# Shaping a minibinder for a sponge death domain protein

The surface this binder covers is a mostly helical patch, with hydrophobic side chains bordered by charged ones. It belongs to a death domain-containing protein from the sponge Amphimedon queenslandica.

The target sequence: MDRKPEVSELLEWLDELTRWKKFGTFLPGIRPHDLDIIEDEENRADNRKIALFGKWLRVYPEANWGHVIDALKKANEKELVEKVKKKLGILPVAKAGEEMVDGQEEADKEEMVDVN

The starting minibinder, 79 residues long: NEEEEEDDEEAEYFAYQFNQMWKQVKKKSKKGEDTKKALKILENALEFFENKAAKASPSVRKKFEEIIEIIKKIIRALQ

Co-folded model of the target and the binder:
Amino acid sequence: MDRKPEVSELLEWLDELTRWKKFGTFLPGIRPHDLDIIEDEENRADNRKIALFGKWLRVYPEANWGHVIDALKKANEKELVEKVKKKLGILPVAKAGEEMVDGQEEADKEEMVDVN
Amino acid sequence: NEEEEEDDEEAEYFAYQFNQMWKQVKKKSKKGEDTKKALKILENALEFFENKAAKASPSVRKKFEEIIEIIKKIIRALQ
């Protein structure tokens, strides 16, 4: 999540994003004025996304995928949040792999009850 | 002016981004379903930069035209 996105990745992974302006309101560094200019200058959502992503990455050099995920959550884009997490290899709580291997301490205690 | 400076910064950034994409495409020799989406994205980007070039000052227009040529080169490599 701390990796900087490329414009091509944003355009590809967020291809299904139609509410570009709502999403943009939650991007750090993007002002409402920036969104109004993009909306006035570009006539299609795809071109508006190009302008938005290029603007964001220029004005906010700390940009990373965590910022994208947070903005998608705030914009209620639940399916895109899951798509982005999957593309990044970040899996939610449904992945149980971590609890397993570190947790086999089951034998380290009860046998010692007569110790005393 | 501020509009020219904004366009110049935009052009510089996109030139860098599409040059990076071109370098990655040159390394790959295979095509697949992912190239269809990439080609659509690149076709949309051509329209975007053609419109930018048409409105830009002469010096900034050259930068947008260079981006257009990079994108065309990528499209040819993916086809």

Every structure and outcome here is computed, and none is measured in a lab. Each candidate is made from the best design so far, called the reference, and compared with it.

## 1. Ala45→Glu

Ala45, on the binder's second helix, grazes target Ile50. Would Ala45→Glu disrupt binding?

Yes, predicted binding is severely disrupted, and no reliable bound arrangement emerges. A larger, charged side chain probably fits poorly beside hydrophobic Ile50.

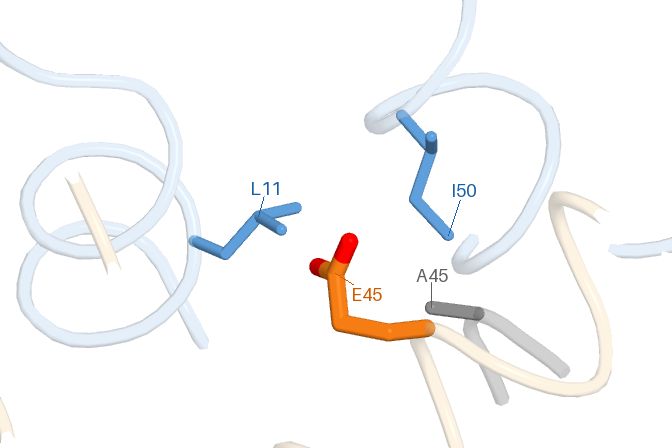
Ala45→Glu near target Leu11 and Ile50, with the old side chain gray, the new one orange and target residues blue. Here and below, any dashes link polar atoms that lie close in one sampled model; some don't hold up in repeat predictions, and the text doesn't count them.

## 2. Phe48→Val

Binder Phe48 rests against target Glu42, Asn47, Ile50 and Ala51. How does Phe48→Val alter the interaction?

The modelled interaction is greatly diminished, and the binder's placement becomes uncertain. Valine is hydrophobic too, but presumably too short to cover what the ring covers.

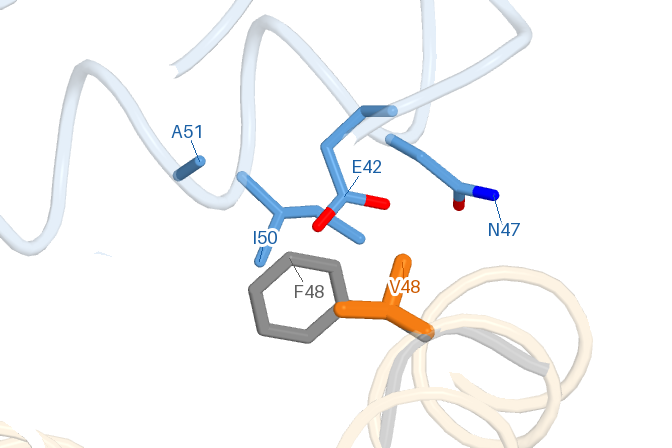
Phe48→Val with target Glu42, Asn47, Ile50 and Ala51.

## 3. Phe14→Tyr

On the binder's first helix, Phe14 nestles against target Val7, Ile50 and Gly54. What would you expect from Phe14→Tyr?

Expect much weaker binding, with no dependable pose. Tyrosine adds only a hydroxyl, which suggests that this nonpolar spot lacks either room or a hydrogen-bond partner for it.

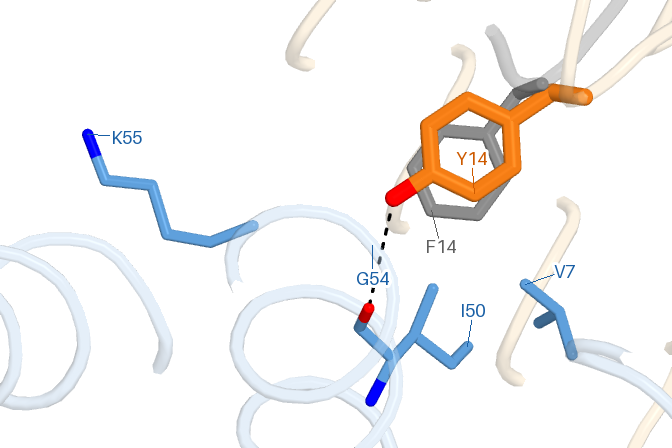
Phe14→Tyr among target Val7, Ile50, Gly54 and Lys55.

## 4. Ala45→Ser

Binder Ala45 makes only glancing contact with target Ile50. What's the likely effect of Ala45→Ser?

Likely a gain in binding, and this candidate becomes the reference. Serine touches Ile50 just as lightly, while binder Asn44 stops packing against target Asp46. These contacts do not explain the gain.

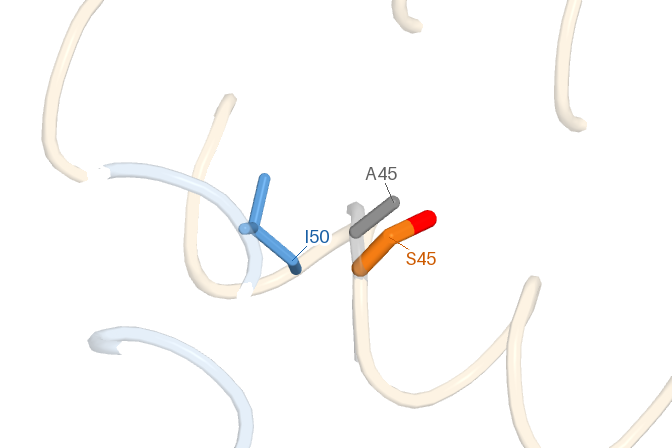
Ala45→Ser beside target Ile50.

## 5. Gln17→Tyr/Glu47→Leu

Binder Gln17 lies against target Val7 and hydrogen-bonds to its backbone, while binder Glu47 forms a salt bridge with target Arg44. Should you expect Gln17→Tyr/Glu47→Leu to boost binding?

No, expect a steep decline. The binder shifts, tyrosine bonds to target Ser8 instead, and leucine merely brushes target Arg44 and Asn47. Losing the original backbone bond, the salt bridge or both could be responsible.

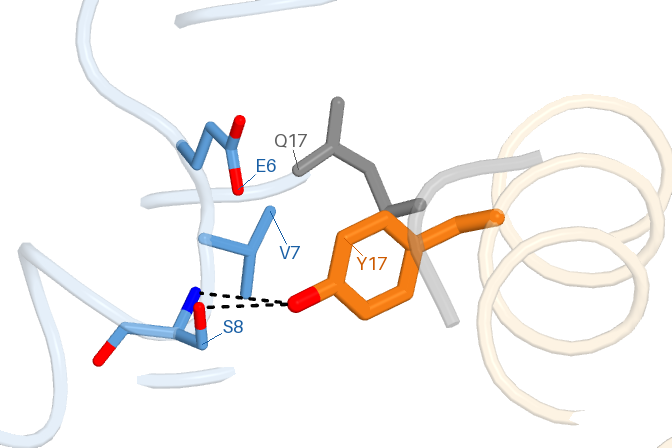
Gln17→Tyr with target Glu6, Val7 and Ser8.

## 6. Phe49→Leu

Phe49, on the binder's second helix, just reaches target Ile50. Would Phe49→Leu disrupt binding?

Yes, the prediction is far worse. Leucine keeps no consistent target contact, and binder Met21 loses its packing against target Ser8. The ring may help position the binder's helices, though its slight target contact cannot establish why it matters.

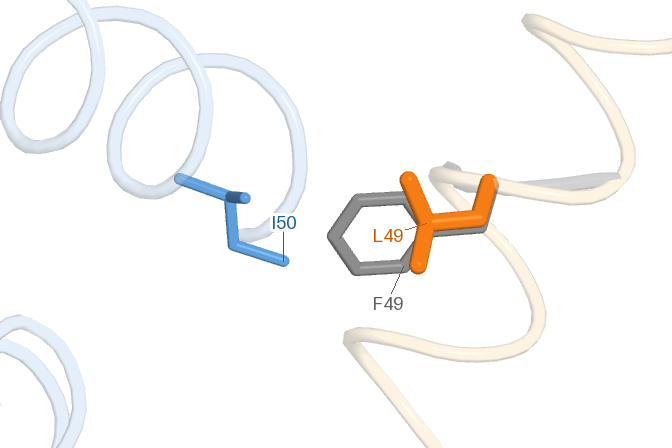
Phe49→Leu near target Ile50.

## 7. Gln17→Asn

Binder Gln17 holds target Val7 through packing and a backbone hydrogen bond. How does Gln17→Asn alter the interaction?

The computed interaction is sharply diminished. Asparagine keeps those contacts, but binder Lys52 loses its salt bridge to target Glu41. Perhaps the shorter amide reaches Val7 only by compromising the fit elsewhere.

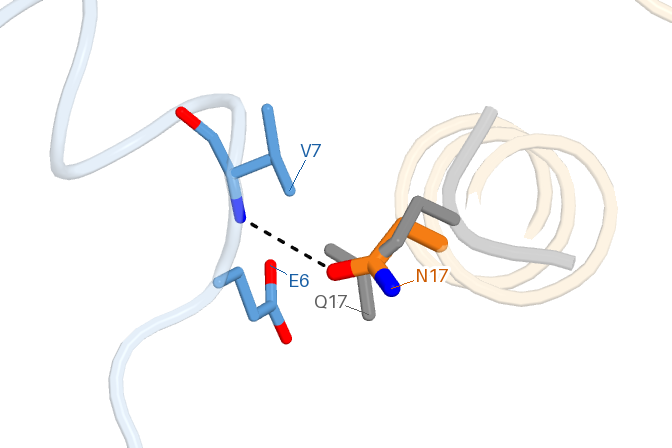
Gln17→Asn beside target Glu6 and Val7.

## 8. Gln17→Lys

The reference still has Gln17 bonded to the backbone of target Val7. What would you expect from Gln17→Lys?

Expect far weaker binding, and no convincing placement on the target. Lysine is long enough, but its charged tip probably cannot replace an amide that both donates and accepts hydrogen bonds.

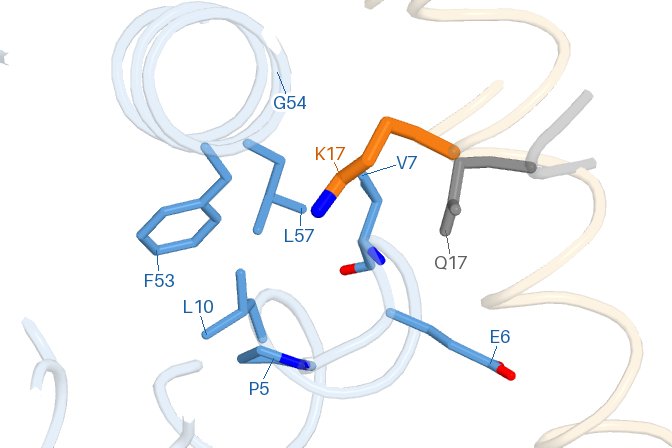
Gln17→Lys amid target residues including Glu6, Val7 and Leu57.

## 9. Glu3→Lys/Gln20→Arg

On the binder's first helix, Glu3 sits near target Glu41, and Gln20 has no regular target partner. What's the likely effect of Glu3→Lys/Gln20→Arg?

Likely a gain, and both changes enter the reference. Lys3 forms a salt bridge with target Glu41, and Arg20 with target Glu6, which now also hydrogen-bonds to binder Gln17. Turning repulsion into attraction and adding a charge pair could each help, but their shares cannot be separated.

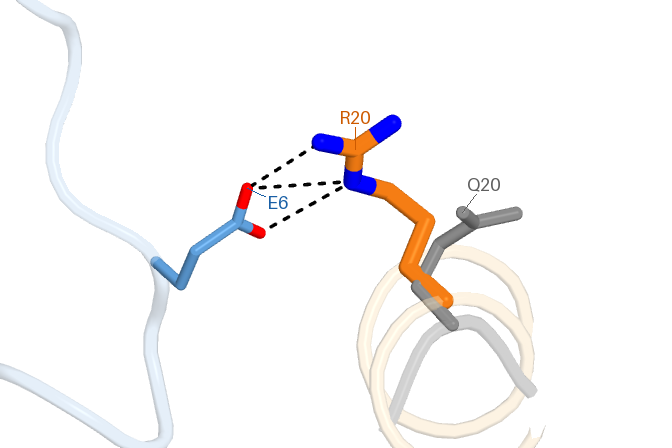
Gln20→Arg beside target Glu6.

## 10. Lys40→Arg/Ser45→Ile

On the binder's second helix, Lys40 makes no lasting target contact, and Ser45 skims target Leu11 and Ile50. Should you expect Lys40→Arg/Ser45→Ile to boost binding?

No, expect a large decline. Arg40 pairs with target Asp15, and Ile45 presses against Leu11 and Ile50. However, binder Gln17 loses its hydrogen bonds and Met21 its packing on target Ser8. Extra bulk at position 45 may pry the first helix away.

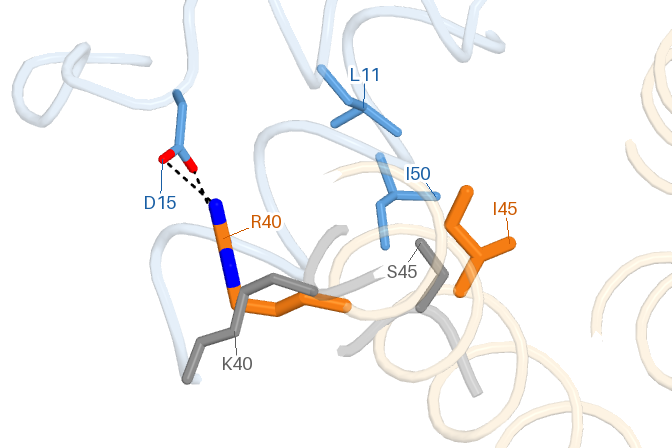
Lys40→Arg/Ser45→Ile with target Leu11, Asp15 and Ile50.

## 11. Tyr13→Phe/Lys40→Arg

Tyr13, on the binder's first helix, leans on target Leu57 and Arg58, while binder Lys40 lacks a steady partner. Would Tyr13→Phe/Lys40→Arg disrupt binding?

No, predicted binding looks undisturbed, and the reference stays. Phe13 adds packing against target Val7 and Gly54, and Arg40 bridges to target Asp15, without evident benefit. Tolerance of Arg40 here points to Ile45 as the previous candidate's likelier problem.

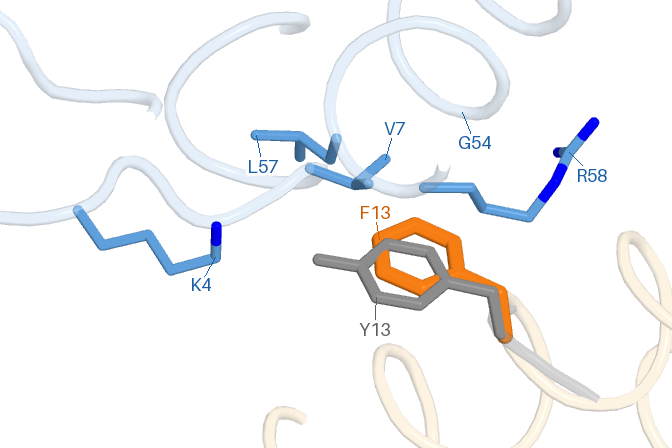
Tyr13→Phe with target Lys4, Val7, Gly54, Leu57 and Arg58.

## 12. Glu9→Pro

Glu9, in the binder's first helix, lightly touches target Arg58. How does Glu9→Pro alter the interaction?

The predicted interaction is greatly diminished, leaving no trustworthy pose. Proline lacks the backbone hydrogen needed for helical bonding, so it probably distorts the helix carrying binder Phe14 and Gln17.

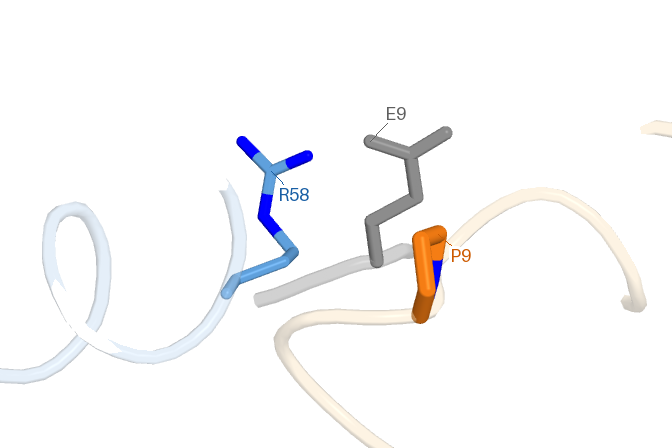
Glu9→Pro near target Arg58.

## 13. Gln24→Lys

Farther along that helix, binder Gln24 has no persistent target contact. What would you expect from Gln24→Lys?

Expect roughly unchanged binding, so the change is not kept. Lys24 forms a salt bridge with target Glu6, but binder Arg20 already pairs with that residue, and another positive charge may add little.

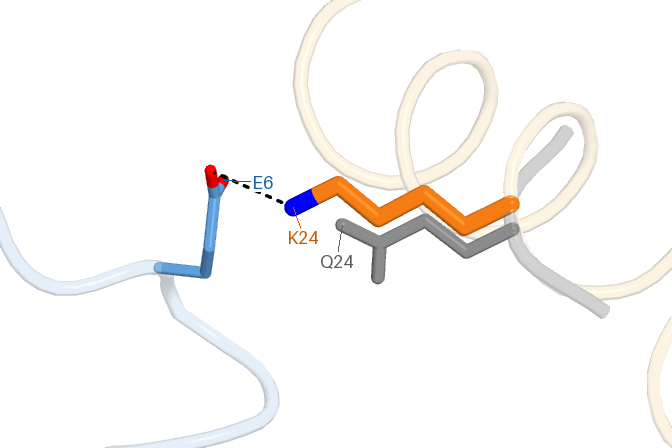
Gln24→Lys beside target Glu6.

## 14. Tyr13→Phe/Glu65→Asn

Binder Tyr13 meets target Leu57 and Arg58, while Glu65, on the binder's third helix, has no stable target contact. What's the likely effect of Tyr13→Phe/Glu65→Asn?

Likely no real change, and the reference stands. Phe13 again extends its packing to target Val7 and Gly54. Asn65 finds no partner either, which may explain why it is tolerated.

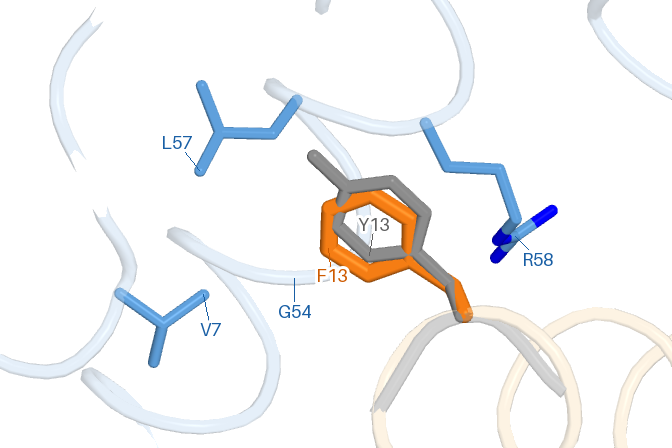
Tyr13→Phe with target Val7, Gly54, Leu57 and Arg58.

## 15. Lys52→Gln

Lys52, on the binder's second helix, forms salt bridges with target Glu41 and Glu42. Should you expect Lys52→Gln to boost binding?

No, expect a sharp decline. Glutamine only grazes Glu42, and the binder shifts, losing the links from its Glu6 to target Arg58 and its Gln17 to target Glu6. The positive charge appears to anchor the binder at this acidic edge.

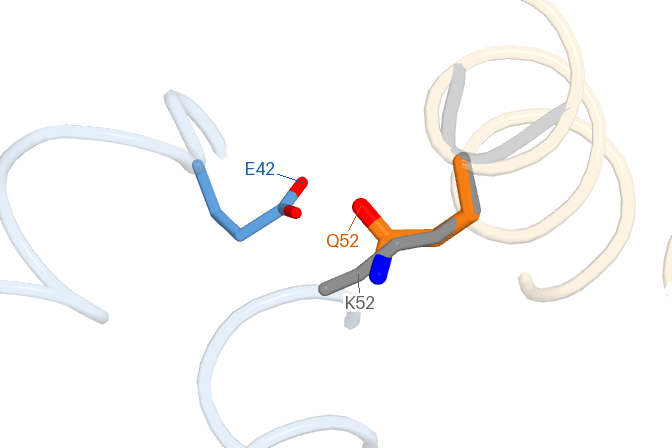
Lys52→Gln near target Glu42.

## 16. Tyr13→Phe

Binder Tyr13 still lies against target Leu57 and Arg58. Would Tyr13→Phe alone disrupt binding?

No, modelled binding is about the same, and the reference keeps tyrosine. Phe13 also reaches target Val7 and Gly54, and binder Lys40 pairs with target Asp15. The hydroxyl seems dispensable here, whereas adding one at position 14 is costly.

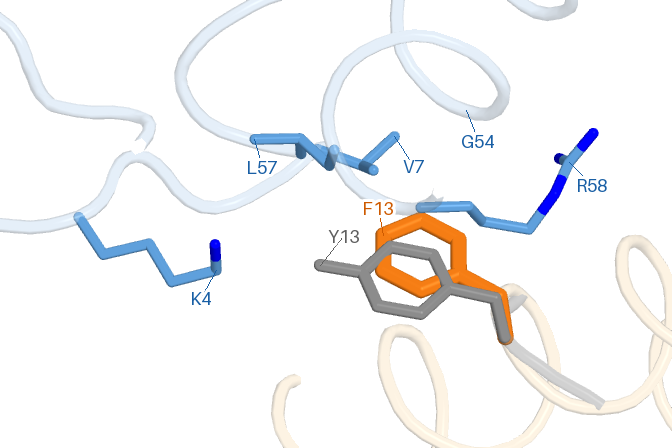
Tyr13→Phe among target Lys4, Val7, Gly54, Leu57 and Arg58.

## 17. Ser45→Ile/Glu47→Asn

Binder Ser45 brushes target Leu11 and Ile50, and binder Glu47 pairs with target Arg44. How does Ser45→Ile/Glu47→Asn alter the interaction?

The computed interaction is much weaker. Ile45 packs against Leu11 and Ile50, while the new asparagine gives up the salt bridge and only skims target Asn47. Binder Phe14 loses its packing on Ile50, and Gln17 its hydrogen bonds. Crowding and the missing charge may both contribute.

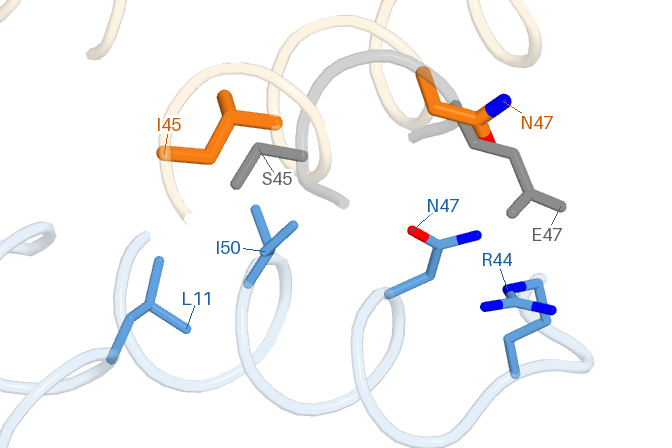
Ser45→Ile/Glu47→Asn with target Leu11, Arg44, Asn47 and Ile50.

## 18. Glu9→Met/Phe48→Tyr

Binder Glu9 grazes target Arg58, and binder Phe48 covers target Glu42, Asn47, Ile50 and Ala51. What would you expect from Glu9→Met/Phe48→Tyr?

Expect weaker binding. Both new residues keep the old contacts, yet binder Gln17 loses its hydrogen bonds and Met21 slips off target Ser8. The added hydroxyl might disturb the fit, but either change could be the cause.

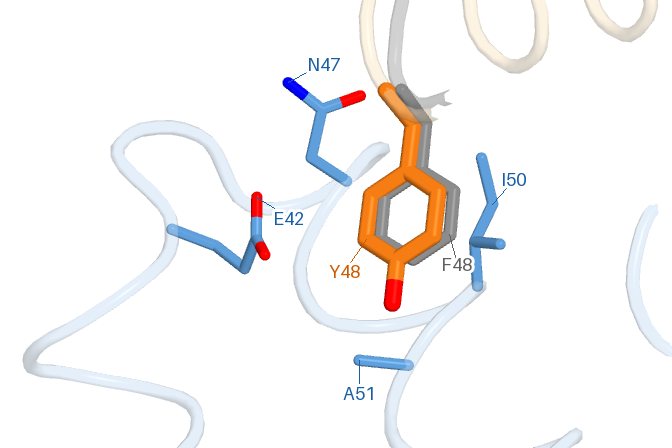
Phe48→Tyr with target Glu42, Asn47, Ile50 and Ala51.

## What this target wants from a binder

The best design is candidate 9, carrying Glu3→Lys/Gln20→Arg/Ser45 in place of the original Ala45. It is predicted to bind far better than the start, with a confidently modelled interface.

Its sequence: NEKEEEDDEEAEYFAYQFNRMWKQVKKKSKKGEDTKKALKILENSLEFFENKAAKASPSVRKKFEEIIEIIKKIIRALQ

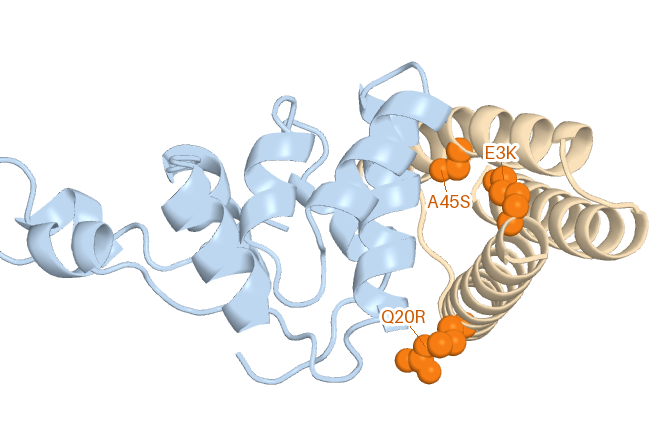
The final complex, with the target pale blue, the binder pale orange and side chains that differ from the start as orange spheres.

The predictions favor phenylalanine at binder positions 14 and 48, covering the patch around target Val7, Ile50, Ala51 and Gly54, and also at the lightly engaged position 49. Position 13 accepts tyrosine or phenylalanine. Position 17 favors glutamine, bonded to the backbone of target Val7, and position 45 a small side chain, with serine the best tried.

Around this center, they favor complementary charges: binder Lys3 and Lys52 facing the target's Glu41 and Glu42 edge, binder Arg20 facing target Glu6, and binder Glu47 facing target Arg44. Of these, only Lys52 is tested alone. Binder Glu6, paired with target Lys55 and Arg58, and the packing of binder Met21, Lys37 and Ile41 complete the modelled interface but are never varied.

The predictions argue against bulk at position 45, a hydroxyl at 14, a small side chain at 48, a neutral one at 52 and proline within the first helix. They favor preserving the existing fit over adding contacts that disturb it.